# Mutating a nanobody against the KH-like domain of Der

The target was the KH-like domain of the GTPase Der from Ureaplasma urealyticum serovar 10.

Target sequence: RKVATSLLNDVVIKANAFQEPPPFKGGRISISYVVQVQSQIPTFVLKCNNPKFLHFSYARYIENEIRKAFGFDSVPITLYWQDKN

Starting nanobody, numbered sequentially: EVQLVESGGGTVQPGGSLRLSCEVSGTFFRIDLMGWDRQAPGKQRELVATILSDGGTYYADSVKGRFAISRDKDKNTVYLEMNNLKPEDTAVYYCDVPYKTGPNSPSENSWGQGTQVTVSS

Folding the sequences together gives this model.
Amino acid sequence: RKVATSLLNDVVIKANAFQEPPPFKGGRISISYVVQVQSQIPTFVLKCNNPKFLHFSYARYIENEIRKAFGFDSVPITLYWQDKN
Amino acid sequence: EVQLVESGGGTVQPGGSLRLSCEVSGTFFRIDLMGWDRQAPGKQRELVATILSDGGTYYADSVKGRFAISRDKDKNTVYLEMNNLKPEDTAVYYCDVPYKTGPNSPSENSWGQGTQVTVSS
């Protein structure tokens, strides 16, 4: 199932504004944008400032927000966090 | 450590075609996806195309139907076939290969030097 890219980004931007990422390993994750890759399961690539700043609990939070927004509650989905630079 | 060898850039007329390739070598635990980004003068770097190890793909709307990403399943090599090129495609194209050095390591990124694609009348 494919979702509109603008709606996907609205969801992620609002989720980030609602709950600020915790500092981790010397920085805070900063999400630039998200895209969906066409794959057998819903797969999302999040471009960010540096994947090393991503705490696992924040990754799960963003995943759950995507699940709730687009009805992926009962299916596996995959997120990849990728350095925007 | 990962090394990237990019090739295939050049100057073409509008409507022309180019095929970019990027061979990935070195030491890594896992590569889950490979792709191409581009940066035109005065613009932010944008994701052009991505391919997953399972064959899943993404294309930016500006290139859908004209560009095709593929990979050699036996090698860590990614290709970008660019057809019907337009002046708007003029940019430096970068091979984009996030990789892990261990099973629980965060992804690290290695960028090539980029290859210039120029589409001019």

All structures here were computational predictions, and the outcomes came from assessing their interfaces rather than from measurements.

## CDR2 and the flanking loops

The first variant combined Gly56 to Phe with Asn109 to His and was less likely to bind, by the model. Gly56 had grazed the target's Val37, Gln38 and Ser39, while Asn109 had rested against its Asp83. A phenyl ring may have crowded the glycine site, but the variant had no reliable pose to check.

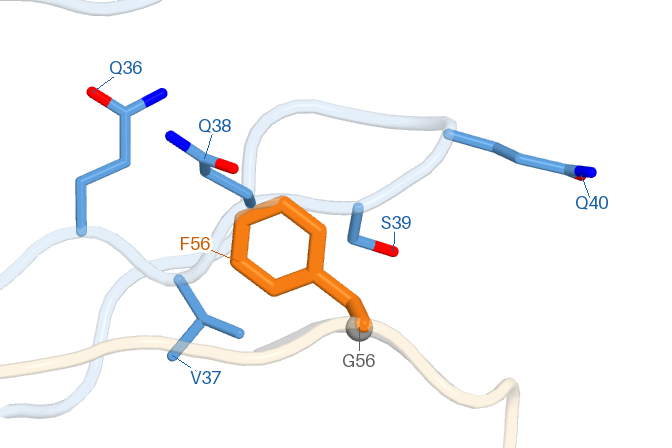
Gly56 to Phe overlaid on the earlier pose near target Val37, Gln38 and Ser39, with the old residue gray, the new one orange and the target blue. Each close-up shows one of several predicted models, with close polar atoms joined by dashes; the description keeps to bonds found in a majority of the models.

Leu52 to Phe with Asn109 to Gln was expected to hurt. Leu52 had nestled against the target's Val37, Thr43 and Tyr80, a largely nonpolar patch that might suit a branched side chain better than a flat ring. The model could not place this variant confidently.

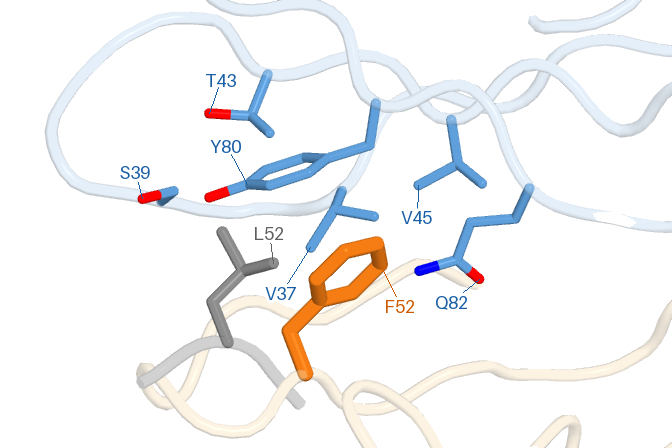
Leu52 to Phe near target Val37, Thr43 and Tyr80.

Leu33 to Asn plus Tyr58 to Asn also lowered the modelled chance of binding. Leu33 had leaned on target Tyr80, and Tyr58 had covered target Val35 and Val37. Small polar amides probably made poor substitutes at these hydrophobic contacts, though the new binding mode was uncertain.

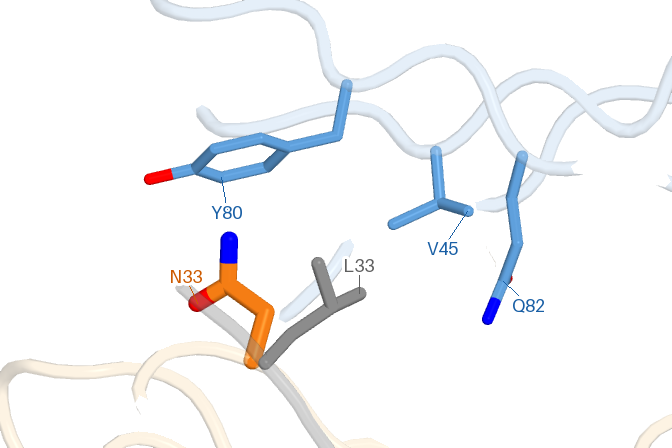
Leu33 to Asn overlaid on the earlier pose near target Val45, Tyr80 and Gln82.

On its own, Ser107 to Tyr made binding less likely in the model. This CDR3 serine had only brushed the target's Pro51 and Trp81. No dependable pose emerged, and perhaps the rigid ring disturbed how the loop lay.

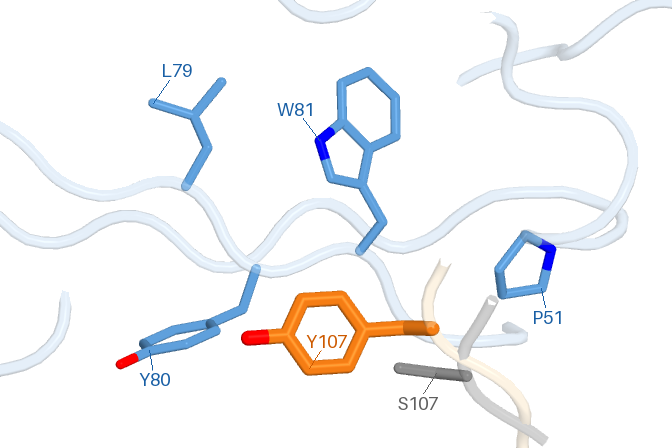
Ser107 to Tyr near target Pro51, Tyr80 and Trp81.

Pairing Asp54 to Thr with Tyr58 to Ile was expected to hurt binding. The pair replaced a carboxylate hydrogen-bonded to target Ser39 and the ring lying over the two target valines. With the complex poorly defined, either could have been responsible.

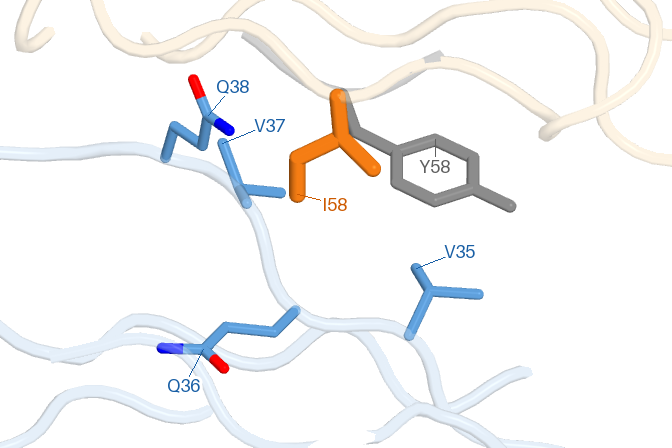
Tyr58 to Ile overlaid on the earlier pose near target Val35 and Val37.

Asp32 to Tyr, in CDR1, left the nanobody less likely to bind, by the model. Asp32 had sat against target Tyr80. A second ring could in principle have stacked there, but no convincing pose appeared, and the old contact did not explain why.

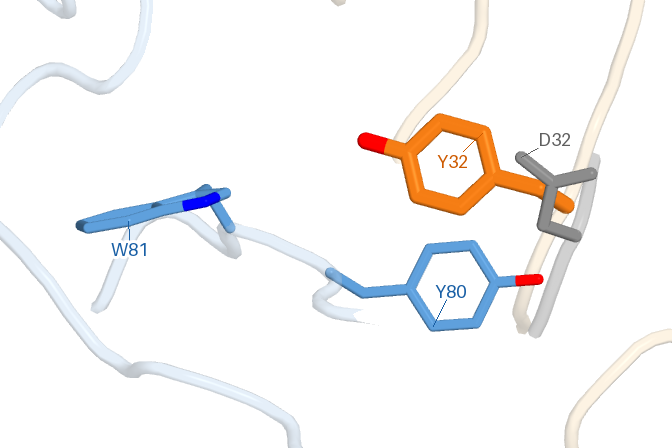
Asp32 to Tyr beside target Tyr80 and Trp81.

For Gly56 to Leu with Asn109 to Gln, the prediction was again unfavorable, and the pose unresolved. Like the first variant, it added bulk beside the target's Val37 to Ser39 loop and altered the contact with target Asp83, so the two effects stayed entangled. The starting sequence remained the working design.

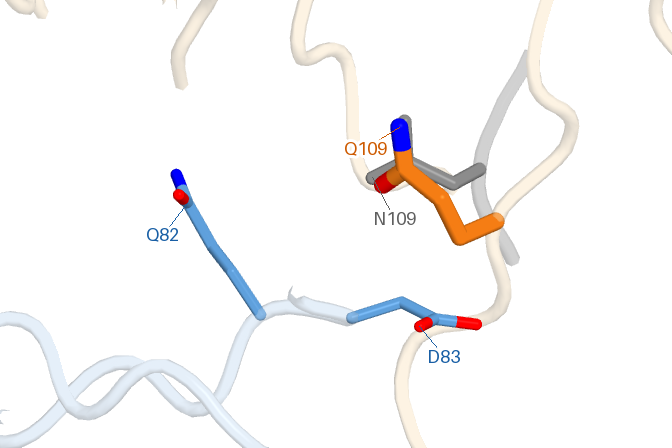
Asn109 to Gln near target Gln82 and Asp83.

## CDR3 along the target's last strand

Asp96 to Ser together with Ser107 to Lys was expected to help and became the working design. Position 96 traded a salt bridge with target Lys47 for a hydrogen bond to target Gln82. Lys107 found no lasting contact at this stage, and Asn109 eased away from target Asp83.

Elsewhere in CDR3, Tyr99 now packed against target Pro51 and made a backbone-to-backbone hydrogen bond with target Trp81, while Lys100 met target Tyr80. The benefit may therefore have come from a resettled loop, although neither mutation could be credited alone.

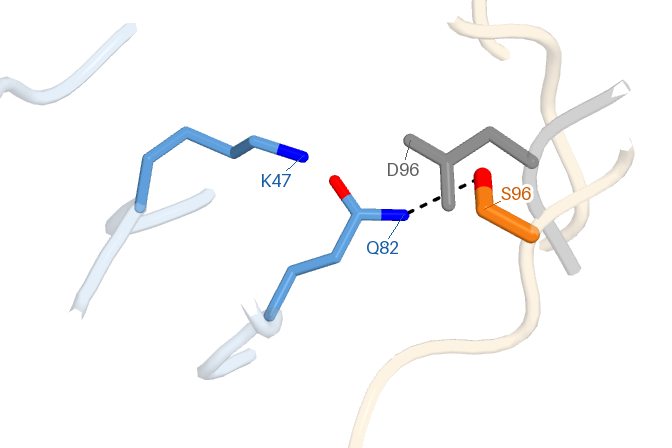
Asp96 to Ser near target Lys47 and Gln82.

## The valine patch and Ser39 loop

Leu52 to Phe, this time alone, made the working design far less likely to bind, by the model. No trustworthy pose remained. This isolated result suggested that the space among target Val37, Thr43 and Tyr80 demanded a particular shape as well as hydrophobicity.

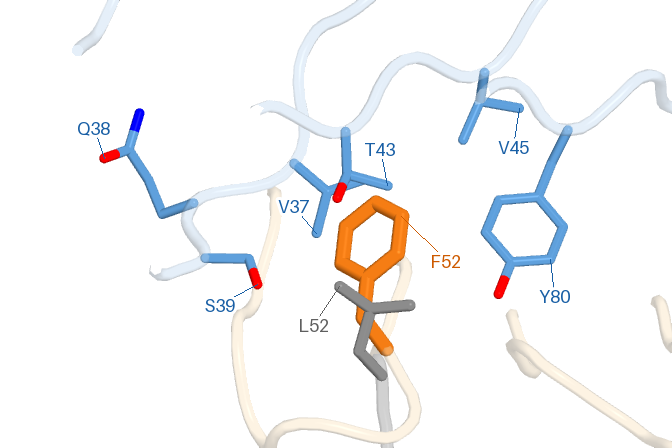
Leu52 to Phe overlaid on the earlier pose near target Val37, Thr43 and Tyr80.

Asp54 to Lys with Tyr58 to Asn was expected to hurt badly. One mutation reversed the charge of the residue bonded to target Ser39, and the other removed the ring covering target Val35 and Val37. Both were plausible causes, and the uncertain structure could not separate them.

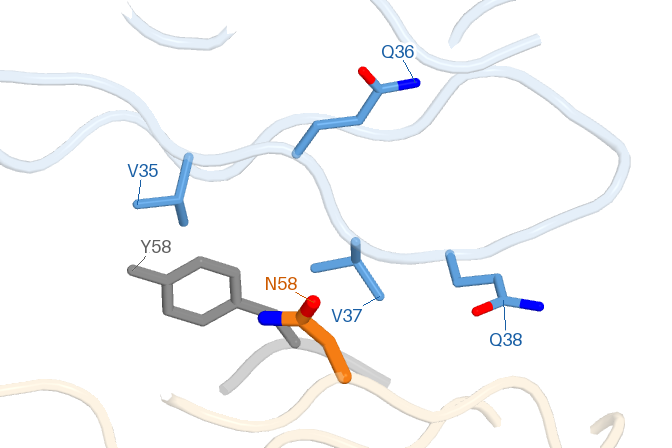
Tyr58 to Asn near target Val35 and Val37.

## The surface around Pro51 and Asp83

Thr101 to Leu plus Asn109 to Arg left the predicted chance of binding about the same, so neither was kept. Thr101 had touched the target's Leu54 and Ala59, whereas leucine touched only Leu54. Arg109 formed no stable contact despite the nearby negative charge of target Asp83, and Lys100 came off target Tyr80.

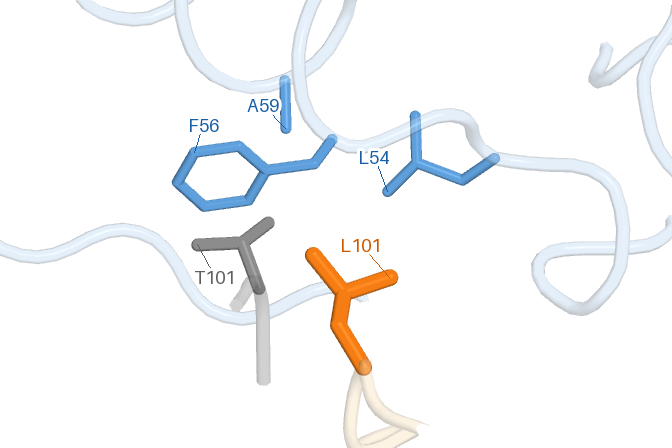
Thr101 to Leu near target Leu54, Phe56 and Ala59, with the old binder overlaid on the new pose.

With Asp54 to Glu and Asn109 to Asp, the nanobody was more likely to bind, by the model, and both mutations entered the working design. Glu54 only grazed target Ser39, where aspartate had made a hydrogen bond. Asp109 went well beyond asparagine's faint contact, packing against target Pro51 and Gln82 and hydrogen-bonding to the backbone of target Asp83.

The binder's Leu47, Lys100 and Trp111 gained contacts with target Val35, Thr78 and Gln82, respectively, while Trp111 left target Asn85 and Asp32 stopped packing against target Tyr80. Together, the gains apparently outweighed these losses and the like charges of Asp109 and target Asp83.

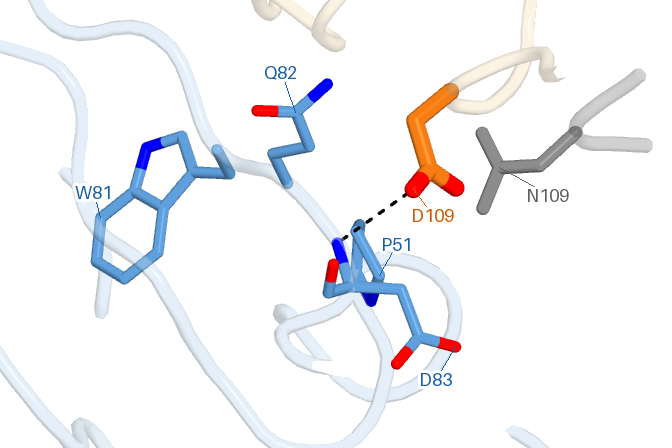
Asn109 to Asp near target Pro51, Gln82 and Asp83, with the old binder overlaid on the new pose.

Tyr99 to Leu with Thr101 to Tyr was expected to hurt. Leu99 kept the backbone bond and packing with target Trp81 but no longer reached target Pro51. Tyr101 settled against target Phe56, which threonine had scarcely touched, yet that seemingly did not compensate.

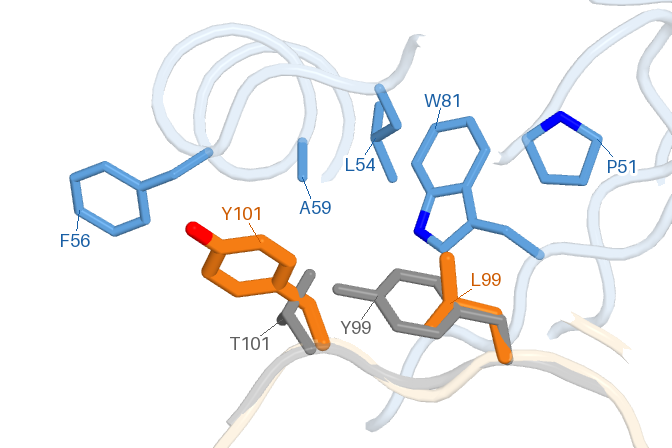
Tyr99 to Leu and Thr101 to Tyr near target Pro51, Phe56 and Trp81.

## The faces around Val35 and Tyr80

The modelled chance of binding fell sharply with Tyr58 to His and Lys100 to Leu. His58 still covered target Val35 and Val37 and added a hydrogen bond to the backbone of target Gln36. Leu100, however, lost lysine's packing against target Thr78 and Tyr80, and Ser96 lost its bond to target Gln82. A loosened CDR3 was one possible cause, despite new CDR1 contacts with target Val45 and Tyr80.

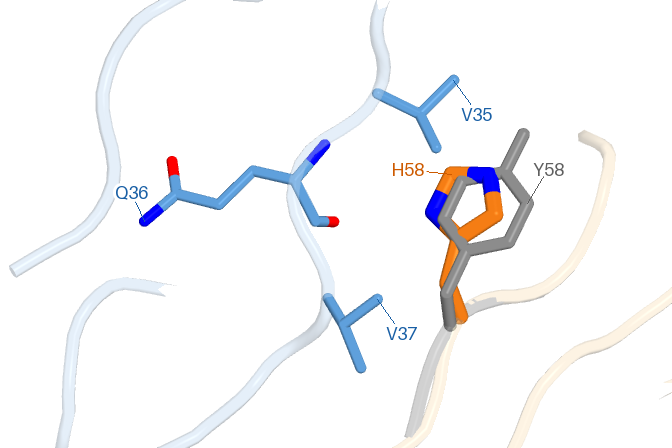
Tyr58 to His near target Val35, Gln36 and Val37.

Gly56 to Ile with Tyr58 to Phe was expected to do great harm, and the model found no reliable arrangement. Phenylalanine preserved the ring that had covered the target valines, so bulk beside target Val37 and Gln38 was the likelier suspect. The missing hydroxyl could not be ruled out.

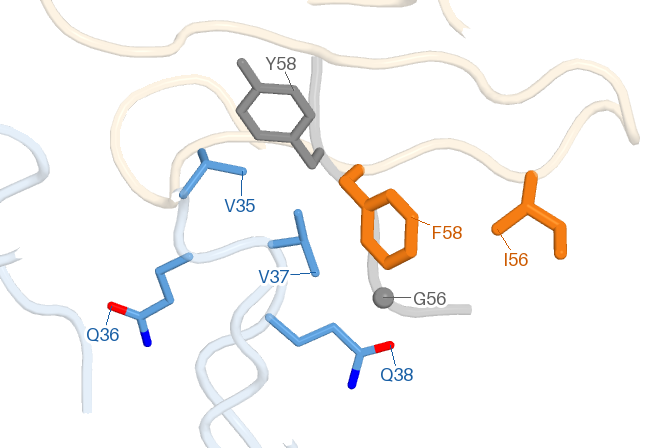
Gly56 to Ile and Tyr58 to Phe near target Val35, Gln36, Val37 and Gln38.

## The Tyr80 to Asp83 stretch

The single mutation Pro98 to Asn made binding more likely, by the model, and was carried forward. Proline had simply packed against target Tyr80 and Gln82. Asparagine kept the Tyr80 contact and hydrogen-bonded to both Gln82 and the backbone of target Trp81. Unlike proline, it could donate hydrogen bonds, which probably suited this strand.

Nearby, Ser96 gave up its bond to target Gln82, Tyr99 left target Pro51, and Asp32 swapped a hydrogen bond with target Tyr80 for packing. In the framework, Arg45 bonded to the backbone of target Asn85, and Leu47 packed against target Tyr33.

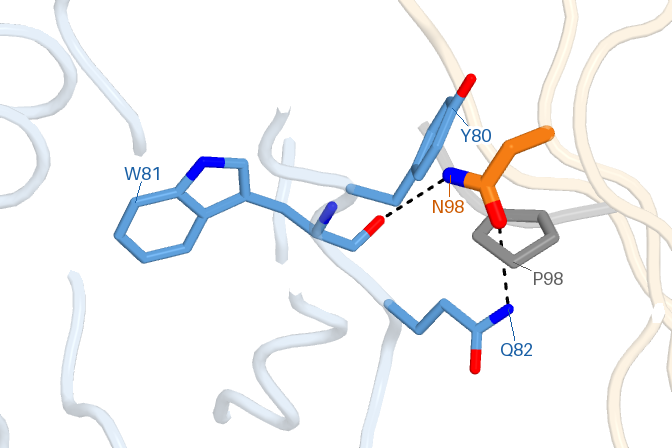
Pro98 to Asn near target Tyr80, Trp81 and Gln82.

Leu33 to Ile with Asp109 to Thr was expected to hurt severely. Ile33 still touched target Tyr80. Thr109 kept the backbone bond to target Asp83, but its packing shifted from target Gln82 to Asp83. Asn98 came off target Tyr80, and Trp111 replaced Arg45 at target Asn85. These modest shifts did not clearly explain so large a drop.

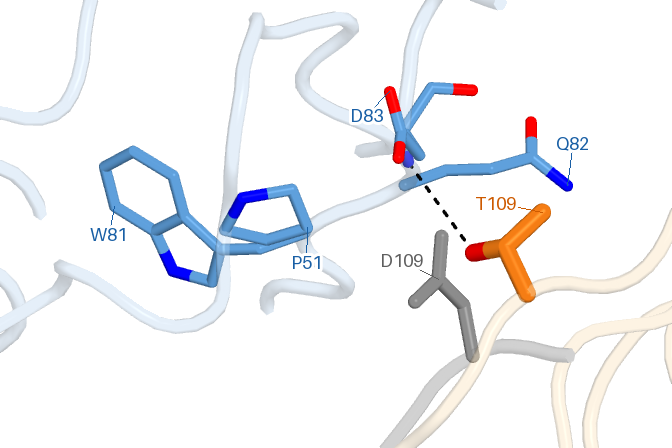
Asp109 to Thr near target Gln82 and Asp83.

## What the target asked of a binder

The best design carried Asp54 to Glu, Asp96 to Ser, Pro98 to Asn, Ser107 to Lys and Asn109 to Asp. By the model, it was far more likely to bind than the start, and its interface was confidently predicted.

Final sequence: EVQLVESGGGTVQPGGSLRLSCEVSGTFFRIDLMGWDRQAPGKQRELVATILSEGGTYYADSVKGRFAISRDKDKNTVYLEMNNLKPEDTAVYYCSVNYKTGPNSPKEDSWGQGTQVTVSS

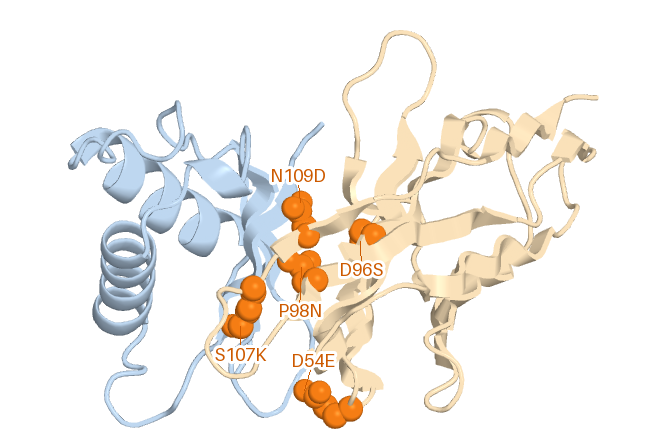
The final complex, with the target pale blue, the binder pale orange and the side chains that differ from the start as orange spheres.

The predictions favored nonpolar cover for the target's Val35, Val37, Thr43 and Tyr80, supplied by the binder's Leu33, Leu47, Leu52 and Tyr58. Polar anchors surrounded it. The binder's Asp37 formed a salt bridge with target Lys47, Thr57 paired backbones with target Gln38, and Glu54 hydrogen-bonded to target Ser39 in the final structure.

Along the target's Leu79 to Asp83 stretch, they favored polar residues able to reach the backbone. Asn98 was the clearest case, supported by Asp109 and by Lys107, which ultimately bonded to the backbone of target Leu79 and lay against target Tyr80.

The predictions argued most directly against phenylalanine at binder position 52 and tyrosine at 32 or 107. Enlarging Gly56 or replacing Tyr58 was also disfavored every time, though always alongside a second mutation.